Fitting a Helical Minibinder to a LytTR-Type Domain

How does a helix take hold of a surface built from strands and loops, where charged side chains, hydrophobic patches and backbone polar groups lie side by side? Any polar group that a binder covers gives up its water and needs something in return. That is the problem posed by our target, an HTH LytTR-type domain-containing protein from Spirosomataceae, whose sequence here may represent just one domain. All the structures and binding effects we discuss come from computer prediction, not from experiment.

The target sequence is: MAMKTPKVLQQIAGIAKILFIEADQNYSVFHLSNGRRLVSGYTLKFHVQYLDEQQFFRMNRSLLVSWEFVSEVNFLKDNGIAVLKNDRRIRIPRRRLKAFQKEYNGKTN

We start from this 89-residue minibinder: SLEDLGHDLRDNDARVRYFLRDAQNNPNDKVVLREFIVEAKAVKAALAKLLKEVEAVPEDSAEKKELLKKIKALQKFTAKTLAEGEAKQ

In the starting model, the binder's first helix makes nearly all the contacts. Its early turns meet the target's Lys7, Ser40, Gly41 and Tyr42, while its later turns cross strands bearing Asp24, Tyr27, Val29, Arg37 and Val39. Each candidate alters the current lead, meaning the best binder so far, and is judged against it.

We begin in that first helix with arginine 10 to methionine, and the predicted outcome for engagement of the target is a loss. The arginine hydrogen-bonds to the backbone of the target's Gly41 and rests against both Gly41 and Tyr42. Methionine keeps only the packing on Gly41. It has no side-chain donor, which suggests that this loop wants a polar tip as well as a long arm.

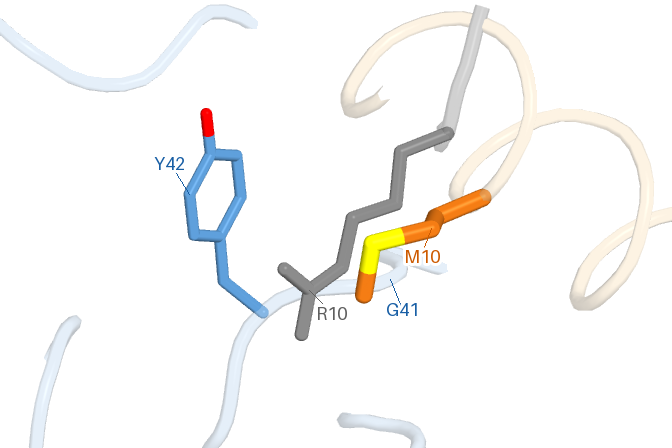
Arginine 10 to methionine near Gly41 and Tyr42, with the old side chain gray, the new one orange and the target's residues blue. These views use one predicted model apiece and draw its polar contacts as dashes; some don't hold up in repeat predictions, and the text doesn't count them.

If we introduce arginine 15 to glutamate, the model shows us much looser binding. The arginine only grazes the target's Val39, yet with glutamate the binder can no longer be placed reliably. So faint a contact does not explain the drop, though a negative charge may be unwelcome beside this strand.

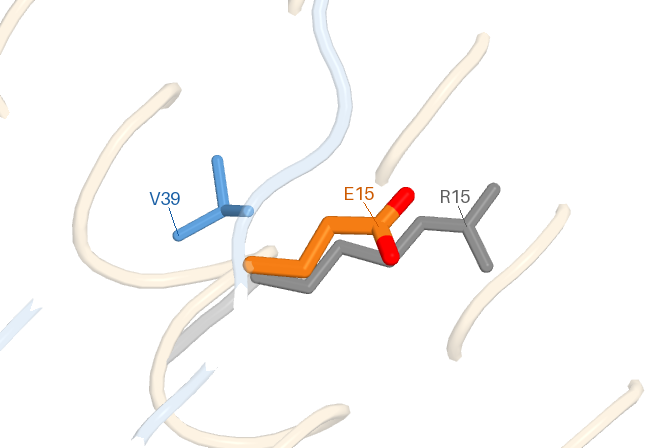
Arginine 15 to glutamate beside the target's Val39.

With alanine 14 to lysine, the modelled complex seems more loosely bound. Alanine sits against the target's Tyr27. Lysine keeps that contact and reaches Gly41, and the binder's Tyr18 now touches Tyr27 too. But the new charge finds no partner, and this site may simply suit a compact side chain better.

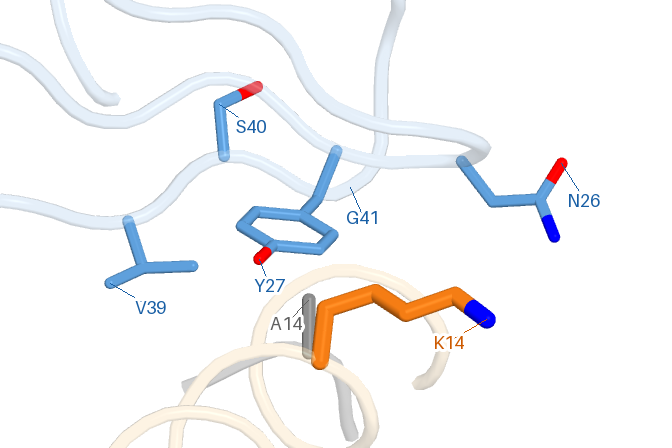
Alanine 14 to lysine near the target's Tyr27, Val39 and Gly41.

The predicted effect of tyrosine 18 to glutamine, judged against the current lead, is a large reduction in binding. Tyrosine does two jobs here, covering the target's Val29 and Val39 while hydrogen-bonding to Arg37. Glutamine yields no trustworthy complex to inspect. It can form hydrogen bonds, but presumably cannot replace a broad ring lying across two valines.

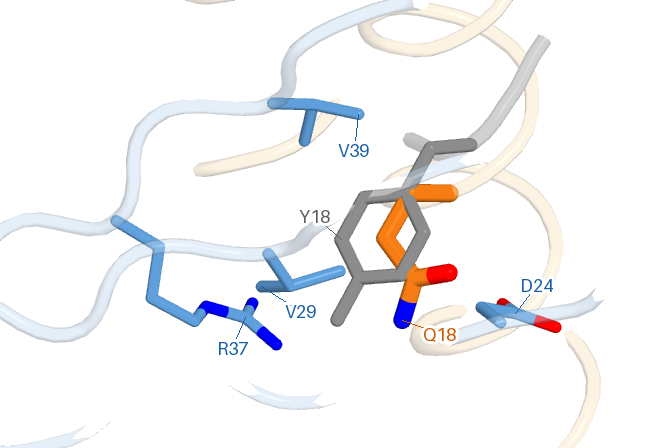
Tyrosine 18 to glutamine near the target's Val29, Arg37 and Val39.

Now look at tyrosine 18 to arginine, where the prediction is reduced binding. Arginine forms salt bridges with the target's Glu22 and Asp24 and still touches Val39, while the binder's Arg10 adds a hydrogen bond to Tyr42. However, the Val29 contact goes, and the hydrogen bond to the target's Arg37 gives way to a meeting of like charges. Both replacements point to the value of the tyrosine ring, so Tyr18 stays.

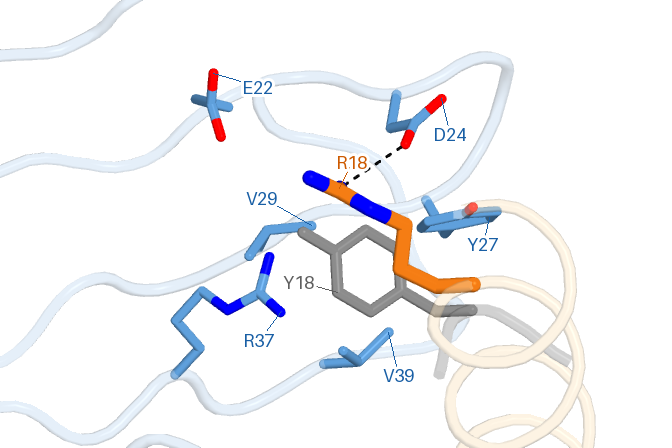
Tyrosine 18 to arginine among the target's Glu22, Asp24, Arg37 and Val39.

For glutamate 3 to arginine, the computed outcome is essentially no change. Neither residue, at the start of the first helix, holds a lasting contact with the target, which probably explains why a charge reversal passes unnoticed. A hydrogen bond appears between the binder's Asp13 and the target's Tyr27, but the lead is unchanged.

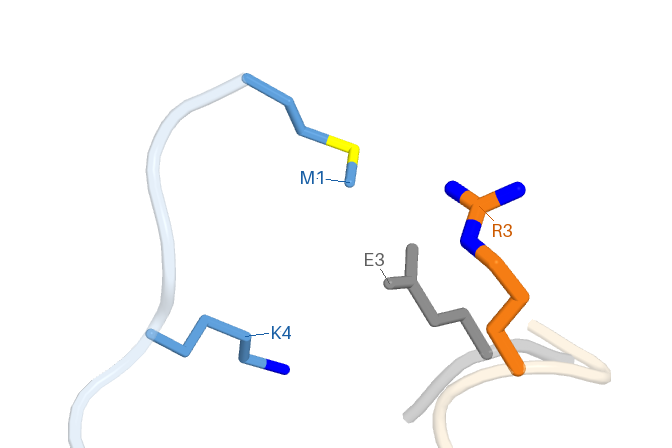
Glutamate 3 to arginine near the target's Met1 and Lys4.

If we introduce arginine 21 to proline, we can expect looser binding. The salt bridge to the target's Asp24 disappears, and the binder's Phe19 and Asp22 both let go of the target's Arg37, although its Tyr18 picks up a contact with Asp24. Losing the charge pair is a likely cost, and proline, lacking a backbone NH, may also distort the helix.

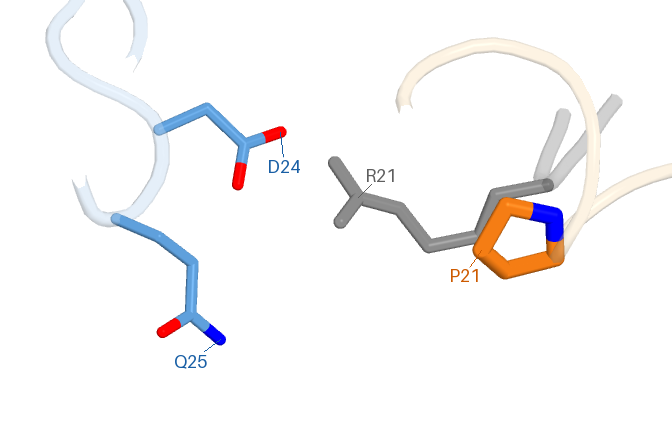
Arginine 21 to proline near the target's Asp24 and Gln25.

With alanine 14 to phenylalanine, the predicted complex seems far more loosely bound. Where alanine meets the target's Tyr27, the ring meets Asp24, Tyr27 and Val39. The binder's Arg15 also settles against Val39, but its Arg10 stops packing on Tyr42. Perhaps the bulk disturbs how the helix sits. Touching more of the target does not guarantee a better fit.

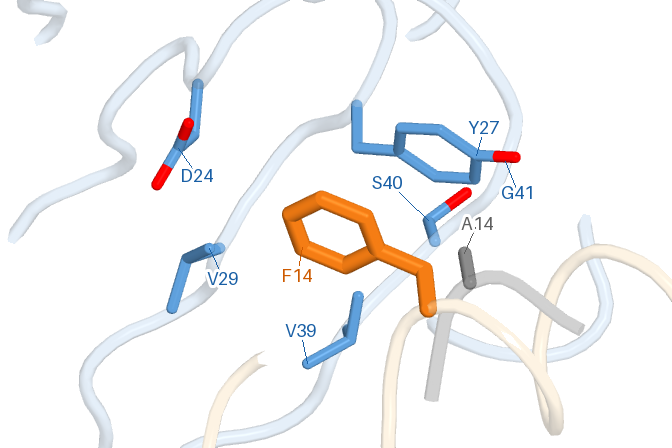
Alanine 14 to phenylalanine among the target's Asp24, Tyr27 and Val39.

The effect of alanine 14 to threonine on computed binding is a large reduction. No dependable arrangement emerges, so we cannot see what becomes of the contact with the target's Tyr27. Threonine is much smaller than lysine, so size alone is not the explanation. Its branch near the backbone may crowd the site or weaken the helix. Alanine remains in place.

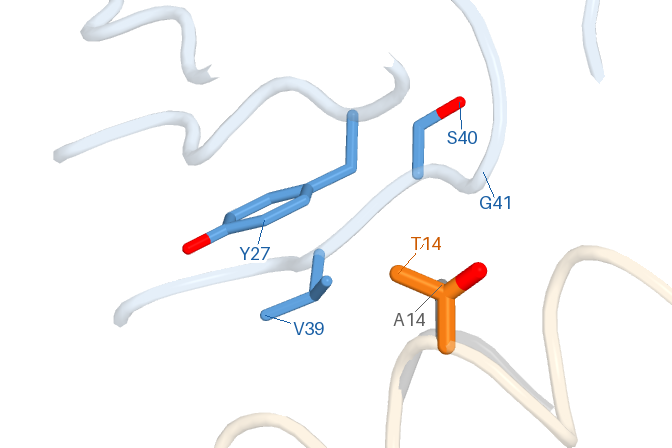
Alanine 14 to threonine near the target's Tyr27 and Val39.

Now look at arginine 15 to glutamine, where the prediction is enhanced binding. In place of a glancing touch, glutamine packs against the target's Val39 and hydrogen-bonds to the backbone of Arg37 and Val39. The binder's Asp11 also closes on Ser40, and its Tyr18 on Asp24 and Tyr27. A neutral amide offers both a donor and an acceptor, which plausibly suits an exposed strand edge better than charged arginine or similarly shaped glutamate. This becomes the current lead.

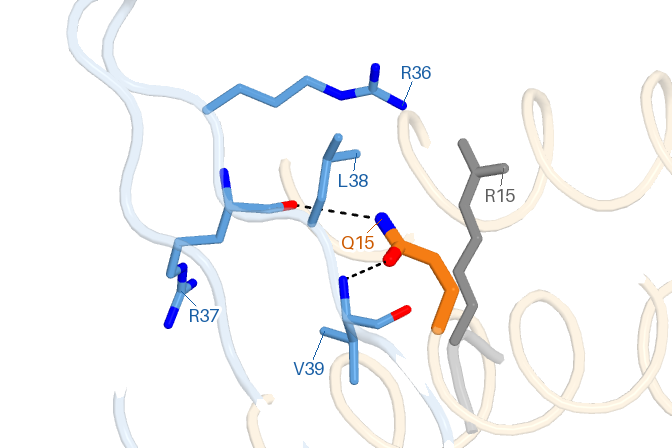
Arginine 15 to glutamine alongside the target's Arg37, Leu38 and Val39.

The predicted outcome of aspartate 4 to asparagine for engagement of the target is no real change. A salt bridge from the first helix to the target's Lys4 fades to a passing touch. This peripheral pair seems to contribute little, perhaps because water competes for it. We keep the aspartate.

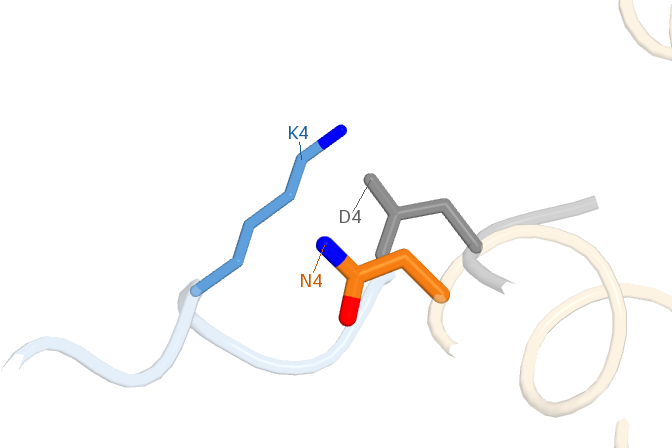
Aspartate 4 to asparagine beside the target's Lys4.

If we introduce glutamine 15 to isoleucine, what the model gives us is looser binding. Isoleucine cannot make the backbone hydrogen bonds and scarcely reaches the target's Val39. The binder's Phe19 gains a contact with that valine, but its Asp11 loses Ser40 and its Tyr18 loses Tyr27. Despite the hydrophobic neighbor, this position appears to need the amide, and Gln15 stays.

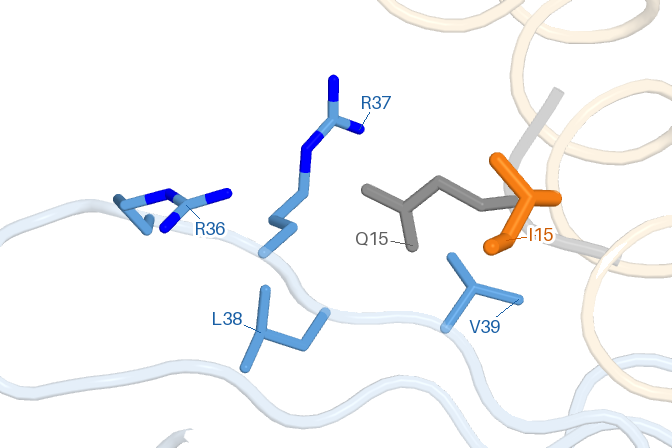
Glutamine 15 to isoleucine alongside the target's Arg37 and Val39.

With phenylalanine 19 to tyrosine and arginine 21 to isoleucine together, the modelled complex seems more loosely bound. The tyrosine keeps the packing on the target's Arg37 and adds a hydrogen bond to its backbone. Isoleucine gives up the Asp24 salt bridge, and the binder's Tyr18 slips off Asp24 and Tyr27. The missing bridge echoes the proline result, but we cannot assign the loss to either substitution alone.

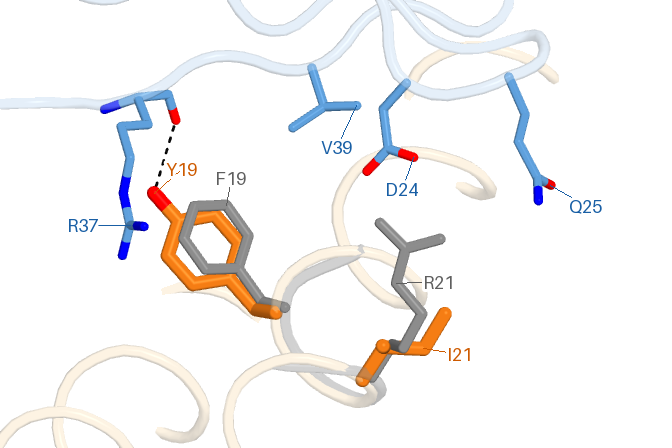
Phenylalanine 19 to tyrosine and arginine 21 to isoleucine near the target's Arg37 and Asp24.

The predicted effect of aspartate 11 to asparagine on binding, judged against the current lead, is an improvement. Both residues pack against the target's Ser40 and hydrogen-bond to it and to the Gly41 backbone, so the local contacts do not explain the gain. A neutral amide may cost less to remove from water, and the binder's Asp4 acquires a salt bridge with the target's Lys7. We carry Asn11 forward alongside Gln15.

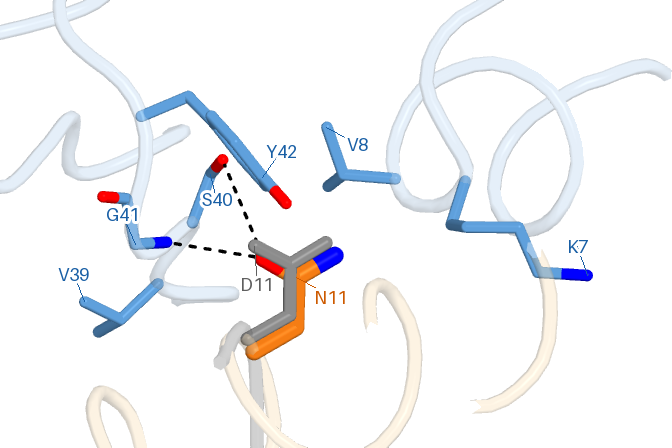
Aspartate 11 to asparagine near the target's Ser40, Gly41 and Tyr42.

Now look at aspartate 22 to glutamate together with alanine 42 to arginine, where the prediction is enhanced binding. The longer acid preserves the salt bridge with the target's Arg37. In the binder's second helix, arginine lies against the target's Arg36, which alanine hardly reached. That brings like charges together, though arginines can stack their flat ends. Either substitution could be responsible, and both enter the current lead.

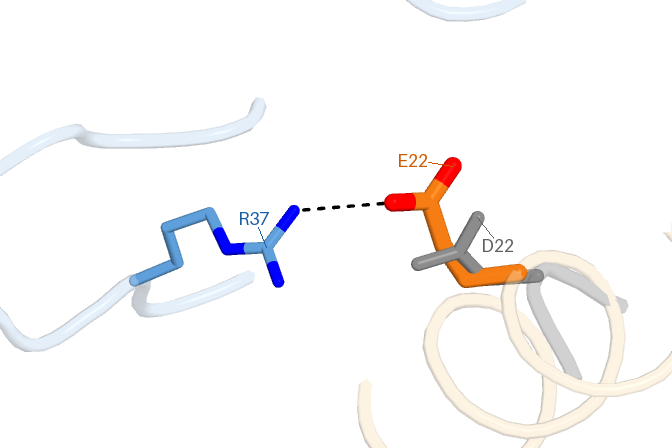
Aspartate 22 to glutamate beside the target's Arg37.

For arginine 34 to alanine, the computed outcome is no appreciable change. This position in the second helix has no persistent contact with the target in either form. The distant bridge between the binder's Asp4 and the target's Lys7 drops out, hinting that it is dispensable. The lead stands.

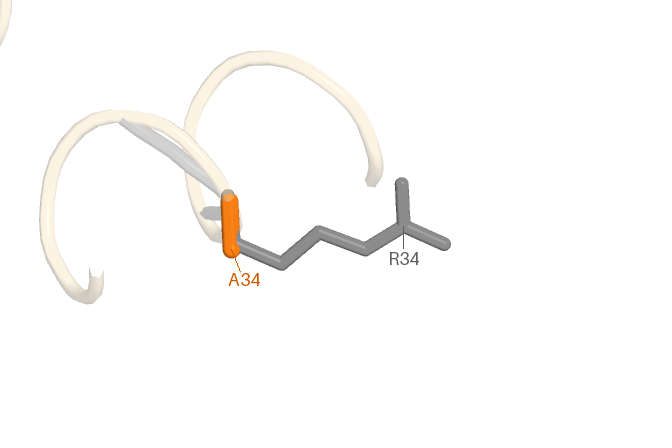
Arginine 34 to alanine, with no target residue close enough to draw.

If we introduce threonine 81 to valine, we can expect steady binding. The substitution trades a hydroxyl for a methyl in the third helix, where neither side chain engages the target. We retain threonine.

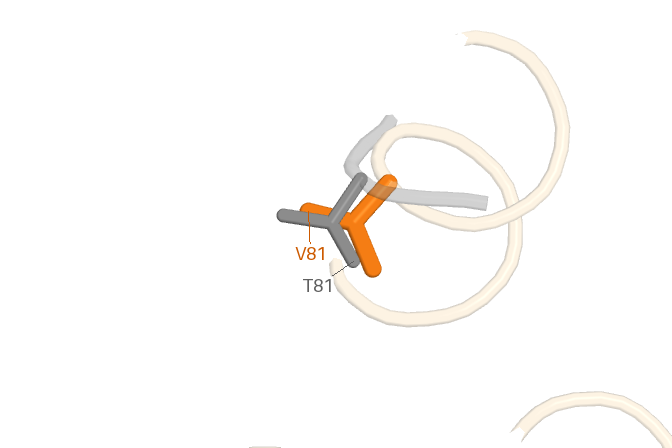
Threonine 81 to valine, with no target residue near enough to show.

With lysine 76 to alanine, the predicted complex seems about as tightly bound. The lysine, also in the third helix, has no regular partner on the target, so removing its charge presumably costs the interface nothing. The substitution is not adopted.

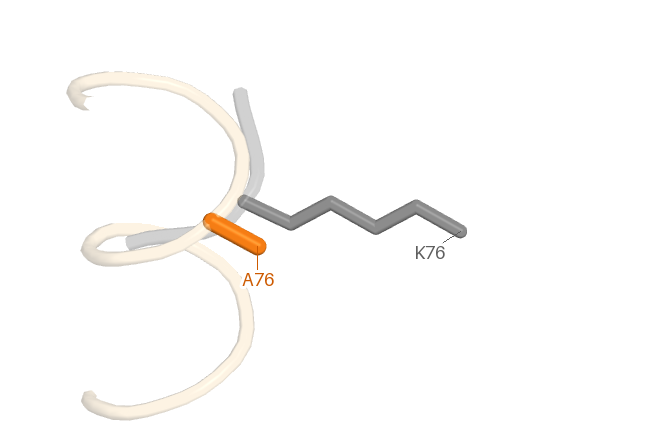
Lysine 76 to alanine, with no target residue within drawing range.

The effect of glutamate 86 to leucine on modelled binding is neutral. Near the end of the third helix, neither the acid nor its hydrophobic replacement finds a stable target contact, and the current lead holds.

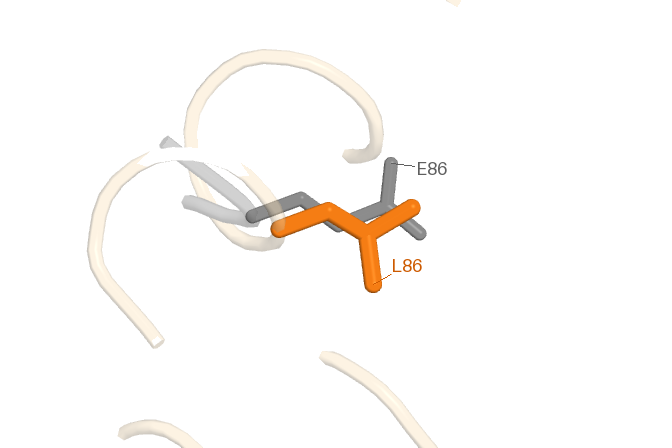
Glutamate 86 to leucine, with no target residue nearby to draw.

The best design overall therefore carries aspartate 11 to asparagine, arginine 15 to glutamine, aspartate 22 to glutamate and alanine 42 to arginine. It is predicted to bind far better than the starting design, through a confidently modelled interface.

Its sequence is: SLEDLGHDLRNNDAQVRYFLREAQNNPNDKVVLREFIVEAKRVKAALAKLLKEVEAVPEDSAEKKELLKKIKALQKFTAKTLAEGEAKQ

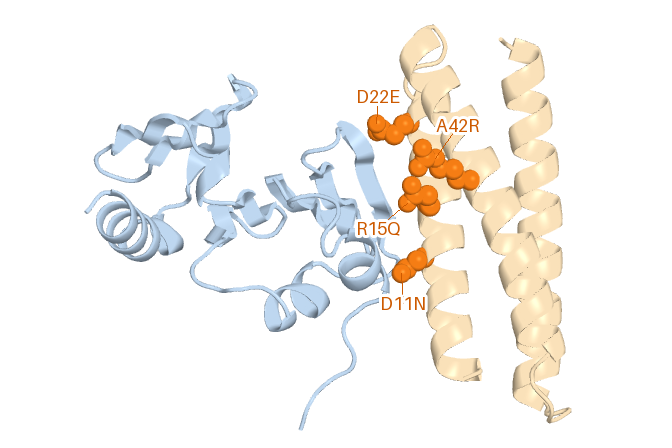
The whole final complex, with the target pale blue, the binder pale orange and the side chains that differ from the start as orange spheres.

So what does this target want? The predictions favor an interface carried by the binder's first helix, with neutral amides facing the target's backbone. Glutamine at 15 pairs with the backbone of Arg37 and Val39, and asparagine at 11 with that of Gly41, although its Ser40 contacts do not persist in the final model. Between them, they favor a small alanine at 14 against the target's Tyr27 and Val39. Position 18 calls for tyrosine, covering the target's two valines and bonding to Arg37, and position 10 for arginine, reaching Gly41 and Tyr42.

Around that center, the models favor arginine at 21 opposite the target's Asp24, and an acid at 22 and a ring at 19 beside its Arg37. Arginine at 42 is supported only in combination with glutamate at 22. The binder's His7 meets the target's Tyr42, while its Asp8, Glu35 and Glu39 pair with Lys7, Arg37 and Arg36 respectively, though none of these binder residues is tested here.

The predictions argue against enlarging or branching position 14, placing an acid or isoleucine at 15, giving up the ring at 18 or the polar tip at 10, and putting proline at 21. The substitutions tried away from the interface offer no computed gain. What the predictions favor is a closely seated helix whose polar groups suit the backbone they face.